User: What surface does this minibinder cover on its target, Carrier domain-containing protein?

Target: MKDKVEGIIFAAVDGLSHVLAQPVDCTAGSETALFGAEGQLDSMSLVSLIVSVEEAVEEAFGVAIVLASEKAMSARRSPFASVASLTEHVVTLIGEHAHA

Starting binder: SEDARRDYLLRVRYEEDGRVYQGYAGRLRVEDEDKAKVLVSLRDDDGRRRRINQYEVKAEIIEEDDRLYLSFVDPDDGEIKVYEILGMMAFNQ

Folding the sequences together gives this model.
Amino acid sequence: MKDKVEGIIFAAVDGLSHVLAQPVDCTAGSETALFGAEGQLDSMSLVSLIVSVEEAVEEAFGVAIVLASEKAMSARRSPFASVASLTEHVVTLIGEHAHA
Amino acid sequence: SEDARRDYLLRVRYEEDGRVYQGYAGRLRVEDEDKAKVLVSLRDDDGRRRRINQYEVKAEIIEEDDRLYLSFVDPDDGEIKVYEILGMMAFNQ
């Protein structure tokens, strides 16, 4: 599951190249910075990424997740900071729906 | 602090012909204050996802009757669109 989710996220990030001034540099792999001080996305690109990931997860896993809950946004460590943190966040949300 | 004029992730609701849709919109303030980017992915009553629409438009947050709305002119048809804001989170750099 985790590897499949990570693949979904990388594909969604790659799809943002149409709207970014520069493609996201993913050579750091799972440590690729997305949003924040070291991040490669602006806020509108992050919104696009969130929506793309929600769509891909629903298609792949049959569950509708909500990435940008109030709890997620108030966390001390943003789930949107890197590919790794976003992957973990998505896996958690899928698990909550799959085991309900 | 001018947090109300920064970037927002919005969870929004839209109703058309008795059907309810929910999704996300983003509002990014640019330097000239005349542009925002609205990205909406909507889900109908059956849970099916509609296509994502992305607009670069002037958009405003309006308060009416203790509710918040995102309002903009849709460049595809020239009509004013009004989405109810169910949740709003400011994104800071």
């Amino acid at each position: 599951m985790k590897d499949k989710v990570e693949g979904i996220i990388f594909a969604a990030v790659d799809g943002l190249s149409h709207v970014l001034a520069q493609p996201v540099d993913c050579t750091a792999g799972s440590e690729t910075a997305l949003f924040g001080a070291e991040g490669q996305l602006d806020s509108m690109s992050l919104v696009s990424l969130i929506v793309s990931v929600e769509e891909a997860v629903e298609e792949a896993f049959g569950v509708a997740i909500v990435l940008a809950s109030e709890k997620a946004m108030s966390a001390r460590r943003s789930p949107f900071a890197s590919v790794a943190s976003l992957t973990e966040h998505v896996v958690t949300l899928i698990g909550e729906h799959a085991h309900a | 602090s001018e947090d109300a004029r920064r970037d927002y992730l919005l969870r929004v609701r839209y109703e058309e012909d008795g059907r309810v849709y929910q999704g996300y919109a983003g509002r990014l303030r640019v330097e000239d204050e005349d542009k925002a980017k609205v990205l909406v992915s909507l889900r109908d009553d059956d849970g099916r996802r509609r296509r994502i629409n992305q607009y670069e438009v002037k958009a405003e947050i309006i308060e009416e009757d203790d509710r918040l709305y995102l309002s903009f002119v849709d460049p595809d048809d020239g009509e004013i669109k009004v989405y109810e804001i169910l949740g709003m989170m400011a994104f800071n750099q």

Reply: The binder's strands lie across the target helix running from S43 to E58, plus nearby loops and M73. The surface mixes hydrophobic side chains with serines and acidic residues. All structures and binding effects here come from computation, not measurement. Each round is compared with the reference, the best design so far.

User: In the binder, R11 grazes target V66, while Y24 contacts target I50, E54 and A68 and hydrogen-bonds to E54. R to I at position 11 with Y to H at position 24: good idea or bad for binding?

Reply: Bad idea; predicted binding drops. No reliable pose emerges. Histidine may fail to replace tyrosine's reach and packing, but the two substitutions cannot be separated here.

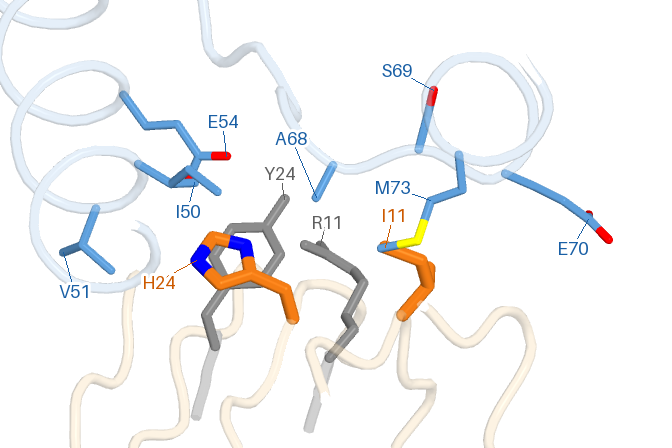
R to I at position 11 and Y to H at position 24 near target I50, E54 and A68, with old side chains gray, new ones orange and target residues blue. Here and below, any dashes link polar atoms that lie close in one sampled model; only those that persist from model to model count as bonds in the text.

User: Binder G87 has no stable target contact. Does G to A at position 87 do anything to binding?

Reply: Yes, it greatly strengthens predicted binding, and this becomes the reference. A87 rests against target E70 and M73, so its methyl probably fills a small gap. Binder R27 also gains a backbone hydrogen bond to target S43, and binder F91 reaches target L41.

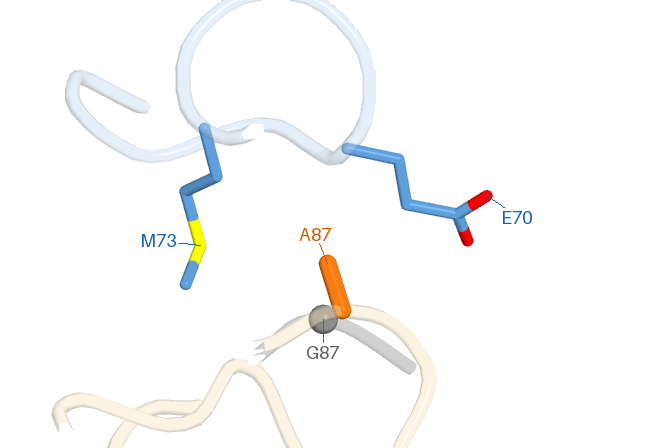
G to A at position 87 beside target E70 and M73, with the old binder overlaid on the new pose.

User: Binder R27 has that backbone bond, and L39 touches target M44 and V47. Should R to M at position 27 with L to K at position 39 bind worse than the reference?

Reply: No, it is predicted to bind better, and both substitutions carry forward. M27 keeps the backbone bond. K39 keeps the packing and adds hydrogen bonds to target S48 and the M44 backbone. Those may explain the gain, though this round isolates neither change.

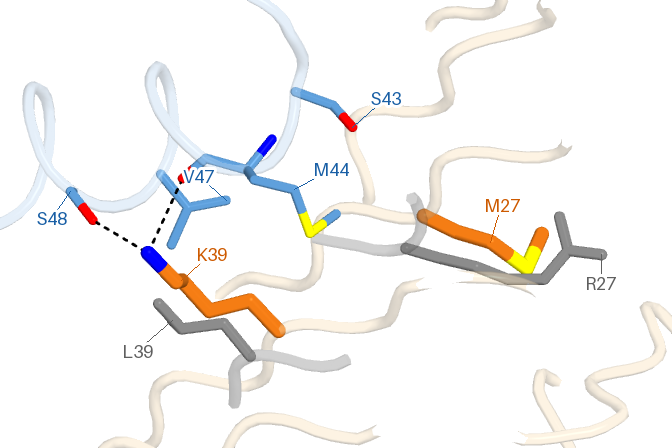
R to M at position 27 and L to K at position 39, with target S43, M44, V47 and S48.

User: Binder Y8 only brushes target S43. Is it correct that Y to F at position 8 outperforms the reference?

Reply: Incorrect; predicted performance is on par, so Y8 stays. F8 hydrogen-bonds to target S43 through its backbone, which needs no side-chain hydroxyl.

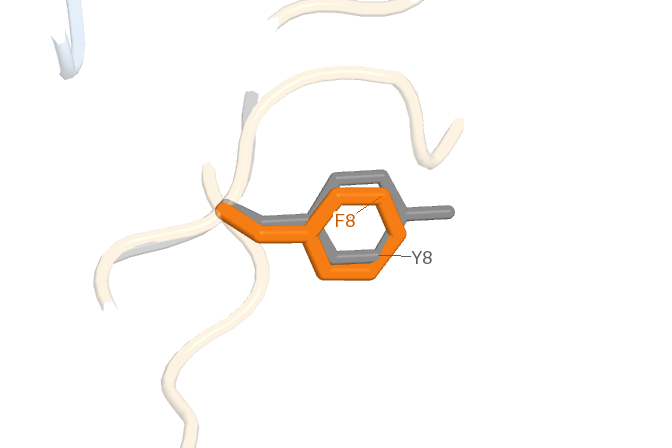
Y to F at binder position 8.

User: Binder L28 lightly touches target D42, S43 and M44. Is L to A at position 28 a good idea or a bad one?

Reply: Bad idea; modelled binding drops. A28 only grazes target M44, and binder D7 ends up near the like charge of target D42. Leucine's bulk may help position this part of the interface.

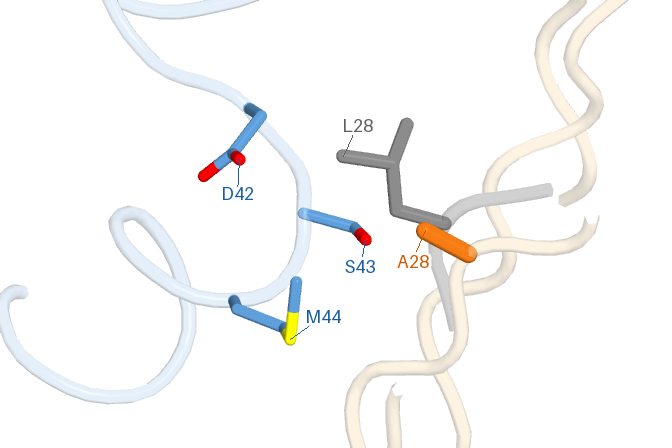
L to A at position 28, with target D42, S43 and M44.

User: Binder F91 lies against target F35, G36 and A37. Does F to Y at position 91 affect binding at all?

Reply: Not really, it is predicted to be neutral, and F91 stays. Y91 still meets target F35 and G36, suggesting that the shared ring does the work.

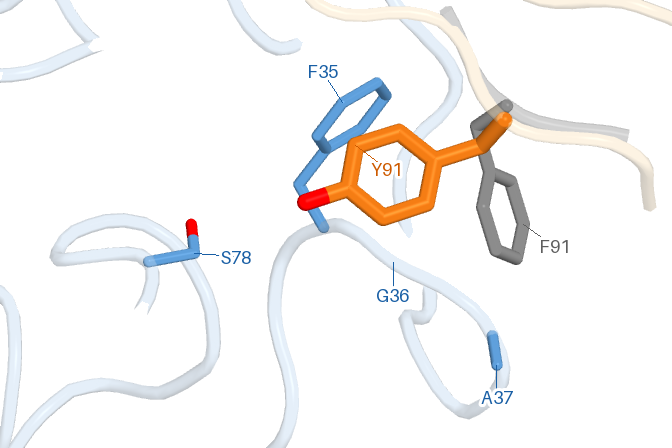
F to Y at position 91, with target F35, G36, A37 and S78.

User: Back to binder Y8 and its faint contact with target S43. Should Y to H at position 8 bind worse?

Reply: No, it is expected to bind about the same, and the reference stands. H8 makes a backbone hydrogen bond to target S43, so the type of ring seems unimportant.

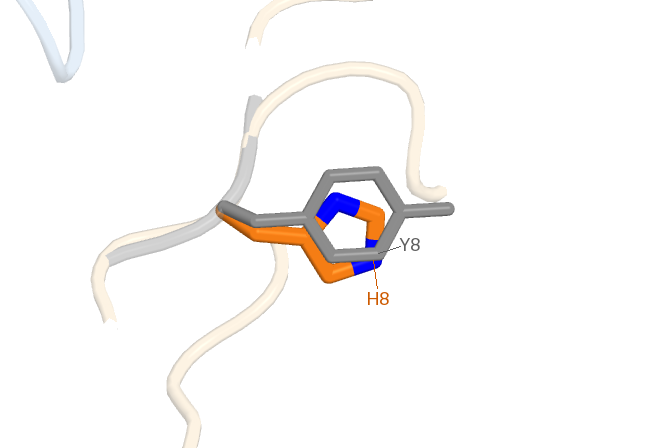
Y to H at binder position 8.

User: Binder G26 skims target S43, M44 and V47. Binder R50 touches target V51 and forms salt bridges with E54 and E55. Is it correct that G to Y at position 26 with R to M at position 50 beats the reference?

Reply: Incorrect; it is predicted to underperform badly, with no dependable pose. Tyrosine may collide with the helix, and methionine cannot form salt bridges. Either or both could be responsible.

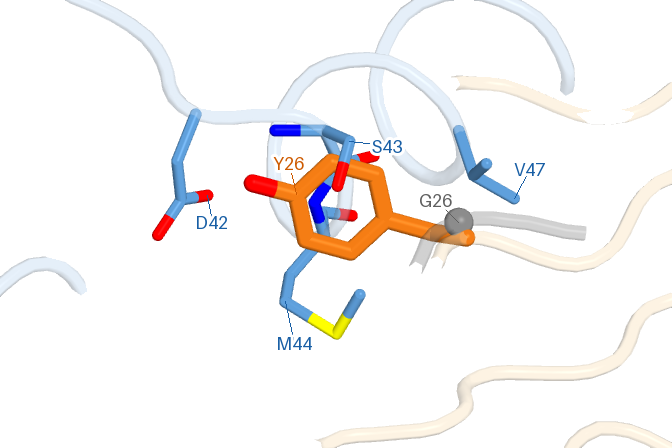
G to Y at position 26, overlaid on the earlier pose, with target D42, S43, M44 and V47.

User: Binder L9 sits against target L46, I50, M73 and F80. L to F at position 9: good idea or bad?

Reply: Good idea, predicted affinity rises, and this is the new reference. F9 contacts target F35, L46, V47, I50, A68 and M73. The larger ring probably fills this hydrophobic patch more completely.

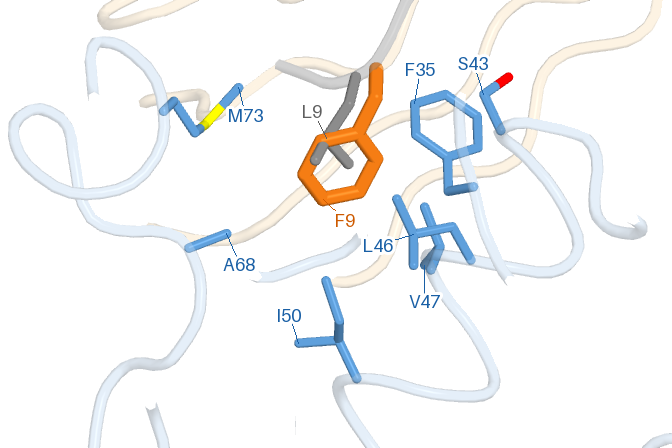
L to F at position 9, with target F35, L46, V47, I50, A68 and M73.

User: Binder A87 meets target E70 and M73. Does A to V at position 87 change binding?

Reply: Yes, it sharply weakens computed binding. V87 touches the same residues, so the contacts alone don't explain the loss. Its branched side chain may be too bulky for the gap.

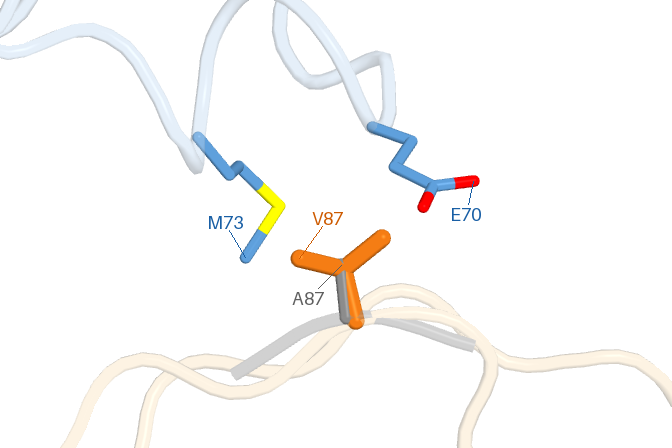
A to V at position 87, with target E70 and M73.

User: Binder V38 hardly reaches target M44. Should V to L at position 38 bind worse than the reference?

Reply: No, the prediction is about the same, and V38 stays. L38 is just as marginal to target M44, so this modest hydrophobic swap probably changes little.

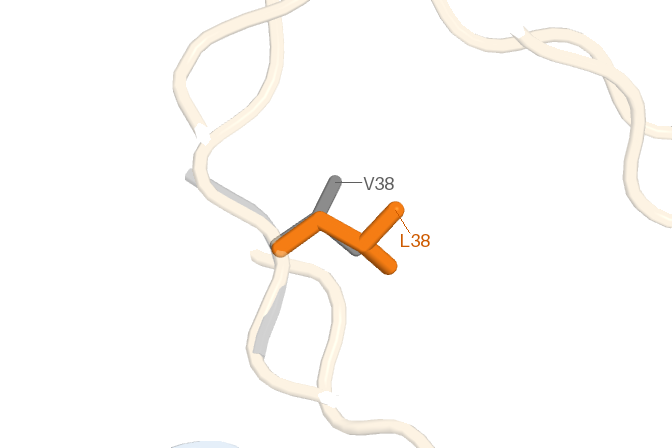
V to L at binder position 38.

User: Binder Y24 now contacts target V47, I50, E54 and A68, hydrogen-bonding to E54, and binder A87 meets target E70 and M73. Is it correct that Y to K at position 24 with A to N at position 87 outperforms the reference?

Reply: Incorrect; predicted binding is far worse, and the pose is uncertain. Losing the ring or crowding position 87 could each hurt, but this round cannot apportion the blame.

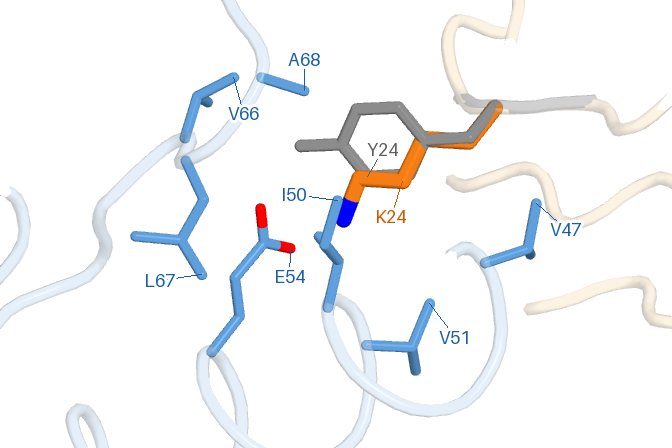
Y to K at position 24, overlaid on the earlier pose, with target V47, I50, E54 and A68.

User: Given binder V38's slight contact with target M44, is V to W at position 38 a good idea or a bad one?

Reply: Bad idea; predicted binding drops steeply. W38 still only grazes target M44, so the contacts offer no explanation. Tryptophan may disturb the binder's own packing where valine and leucine fit.

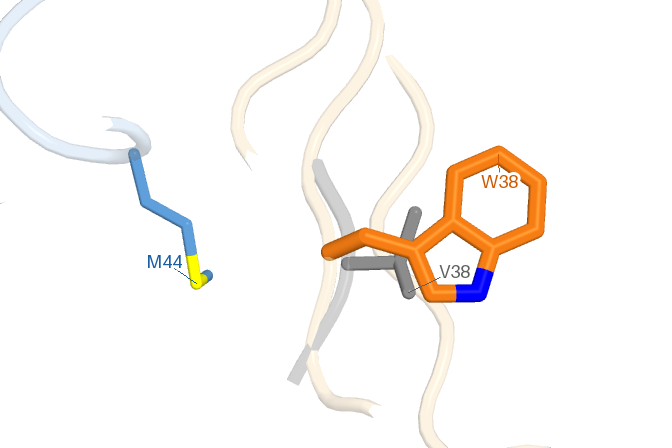
V to W at position 38, with target M44.

User: Does A to M at position 87, where alanine rests on target E70 and M73, do anything to binding?

Reply: Yes, it weakens modelled binding. M87 keeps both partners, but binder L86 loses its contact with target E70. Crowding seems likely again, with flexible methionine perhaps easier to accommodate than valine.

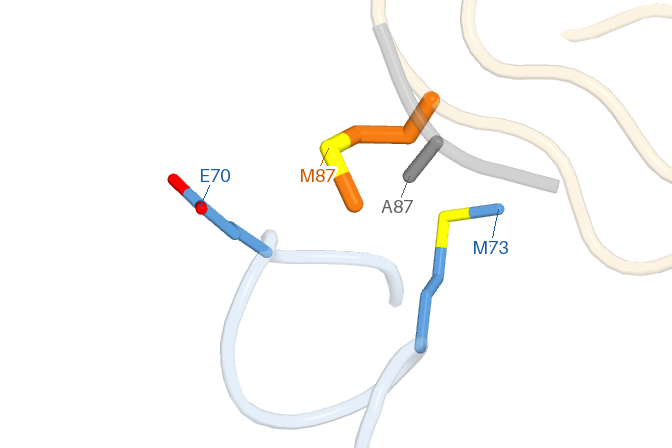
A to M at position 87, with target E70 and M73.

User: Binder A25 just brushes target V47. Should A to P at position 25 bind worse?

Reply: Yes, it is predicted to be far worse than the reference, with no trustworthy pose. Proline lacks a backbone NH and probably distorts the strand carrying binder Y24 and M27.

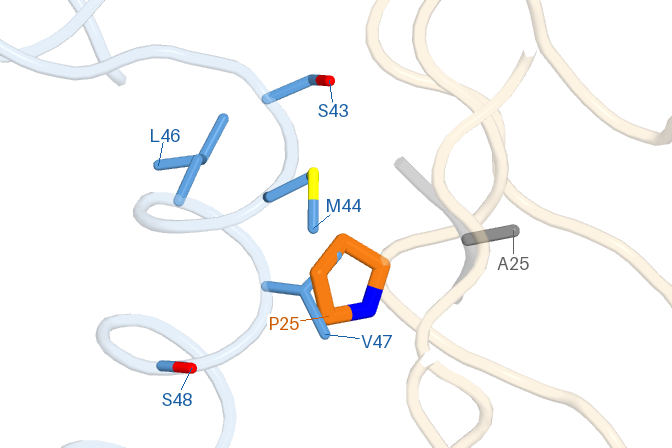
A to P at position 25, overlaid on the earlier pose, with target S43, M44, L46, V47 and S48.

User: Binder Y24 covers target V47, I50 and A68 and bonds to E54. Is it correct that Y to R at position 24 outperforms the reference?

Reply: Incorrect; computed binding falls far short, and no convincing pose appears. Arginine could in principle pair with target E54, but it probably cannot replace the ring on the neighbouring hydrophobic surface.

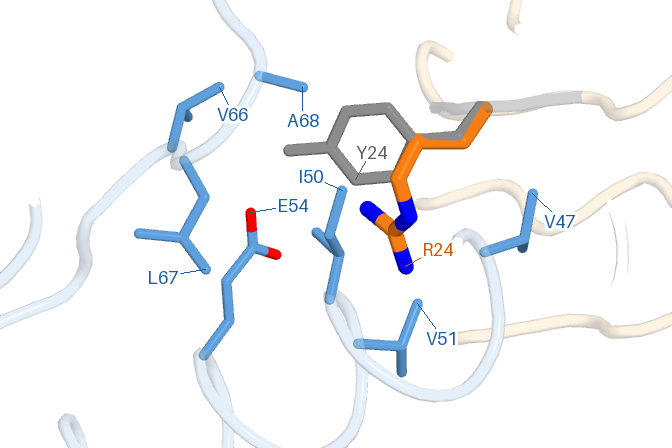
Y to R at position 24, overlaid on the earlier pose, with target V47, I50, E54 and A68.

User: Binder K39 lies along target M44 and V47 and hydrogen-bonds to S48. K to L at position 39: good idea or bad?

Reply: Bad idea; predicted binding drops greatly. L39 keeps the packing but loses the bond to target S48. This reversal isolates position 39 and suggests that lysine does two jobs, packing with its carbon chain and bonding with its tip.

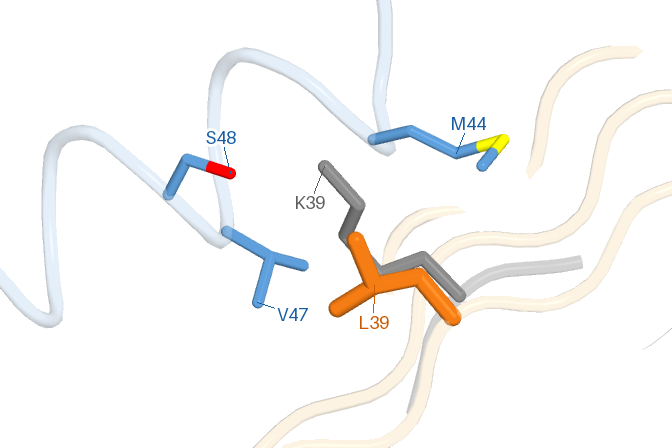
K to L at position 39, with target M44, V47 and S48.

User: With binder Y24 still against target V47, I50, E54 and A68, does Y to K at position 24 do anything by itself?

Reply: Yes, it severely weakens predicted binding and leaves no reliable pose, even with A87 intact. Like arginine, lysine apparently cannot stand in for tyrosine's broad ring and hydroxyl.

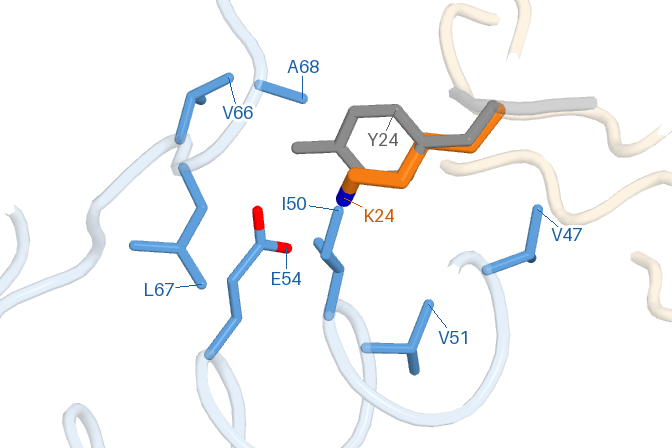
Y to K at position 24 alone, overlaid on the earlier pose, with target V47, I50, E54 and A68.

User: Which design comes out best overall?

Reply: The one carrying L to F at position 9, R to M at position 27, L to K at position 39 and G to A at position 87. It is predicted to bind far better than the start, with a confidently modelled interface.

Final binder: SEDARRDYFLRVRYEEDGRVYQGYAGMLRVEDEDKAKVKVSLRDDDGRRRRINQYEVKAEIIEEDDRLYLSFVDPDDGEIKVYEILAMMAFNQ

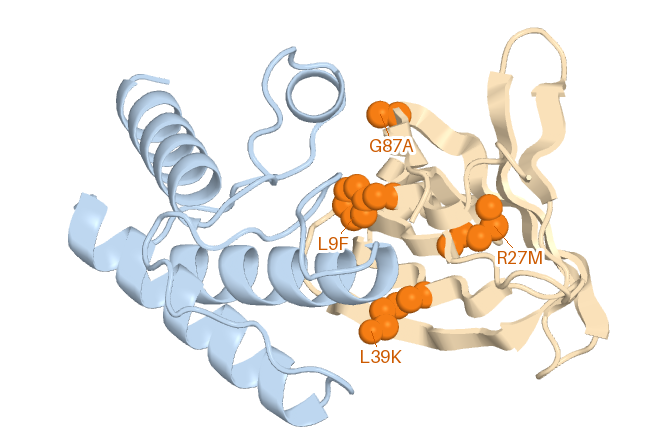
The final complex, with the target pale blue, the binder pale orange and side chains that differ from the start as orange spheres.

User: So what does this target want from a binder?

Reply: The predictions favor aromatic rings on its hydrophobic surface: binder F9 against target L46, V47, I50 and M73, and binder Y24 spanning target I50 and E54. They favor lysine at binder position 39 to reach target S48, and alanine at position 87, over both glycine and larger residues, beside target M73. Either F or Y at position 91 suits the target's F35 loop.

Around these, binder D7 and the backbones of Y8 and M27 hydrogen-bond to target S43, while binder R43 and R50 pair with target glutamates, though no round isolates those bonds.

The predictions argue against positive residues at binder position 24, proline at 25, trimming L28 to alanine, tryptophan at 38, leucine at 39, and valine or methionine at 87.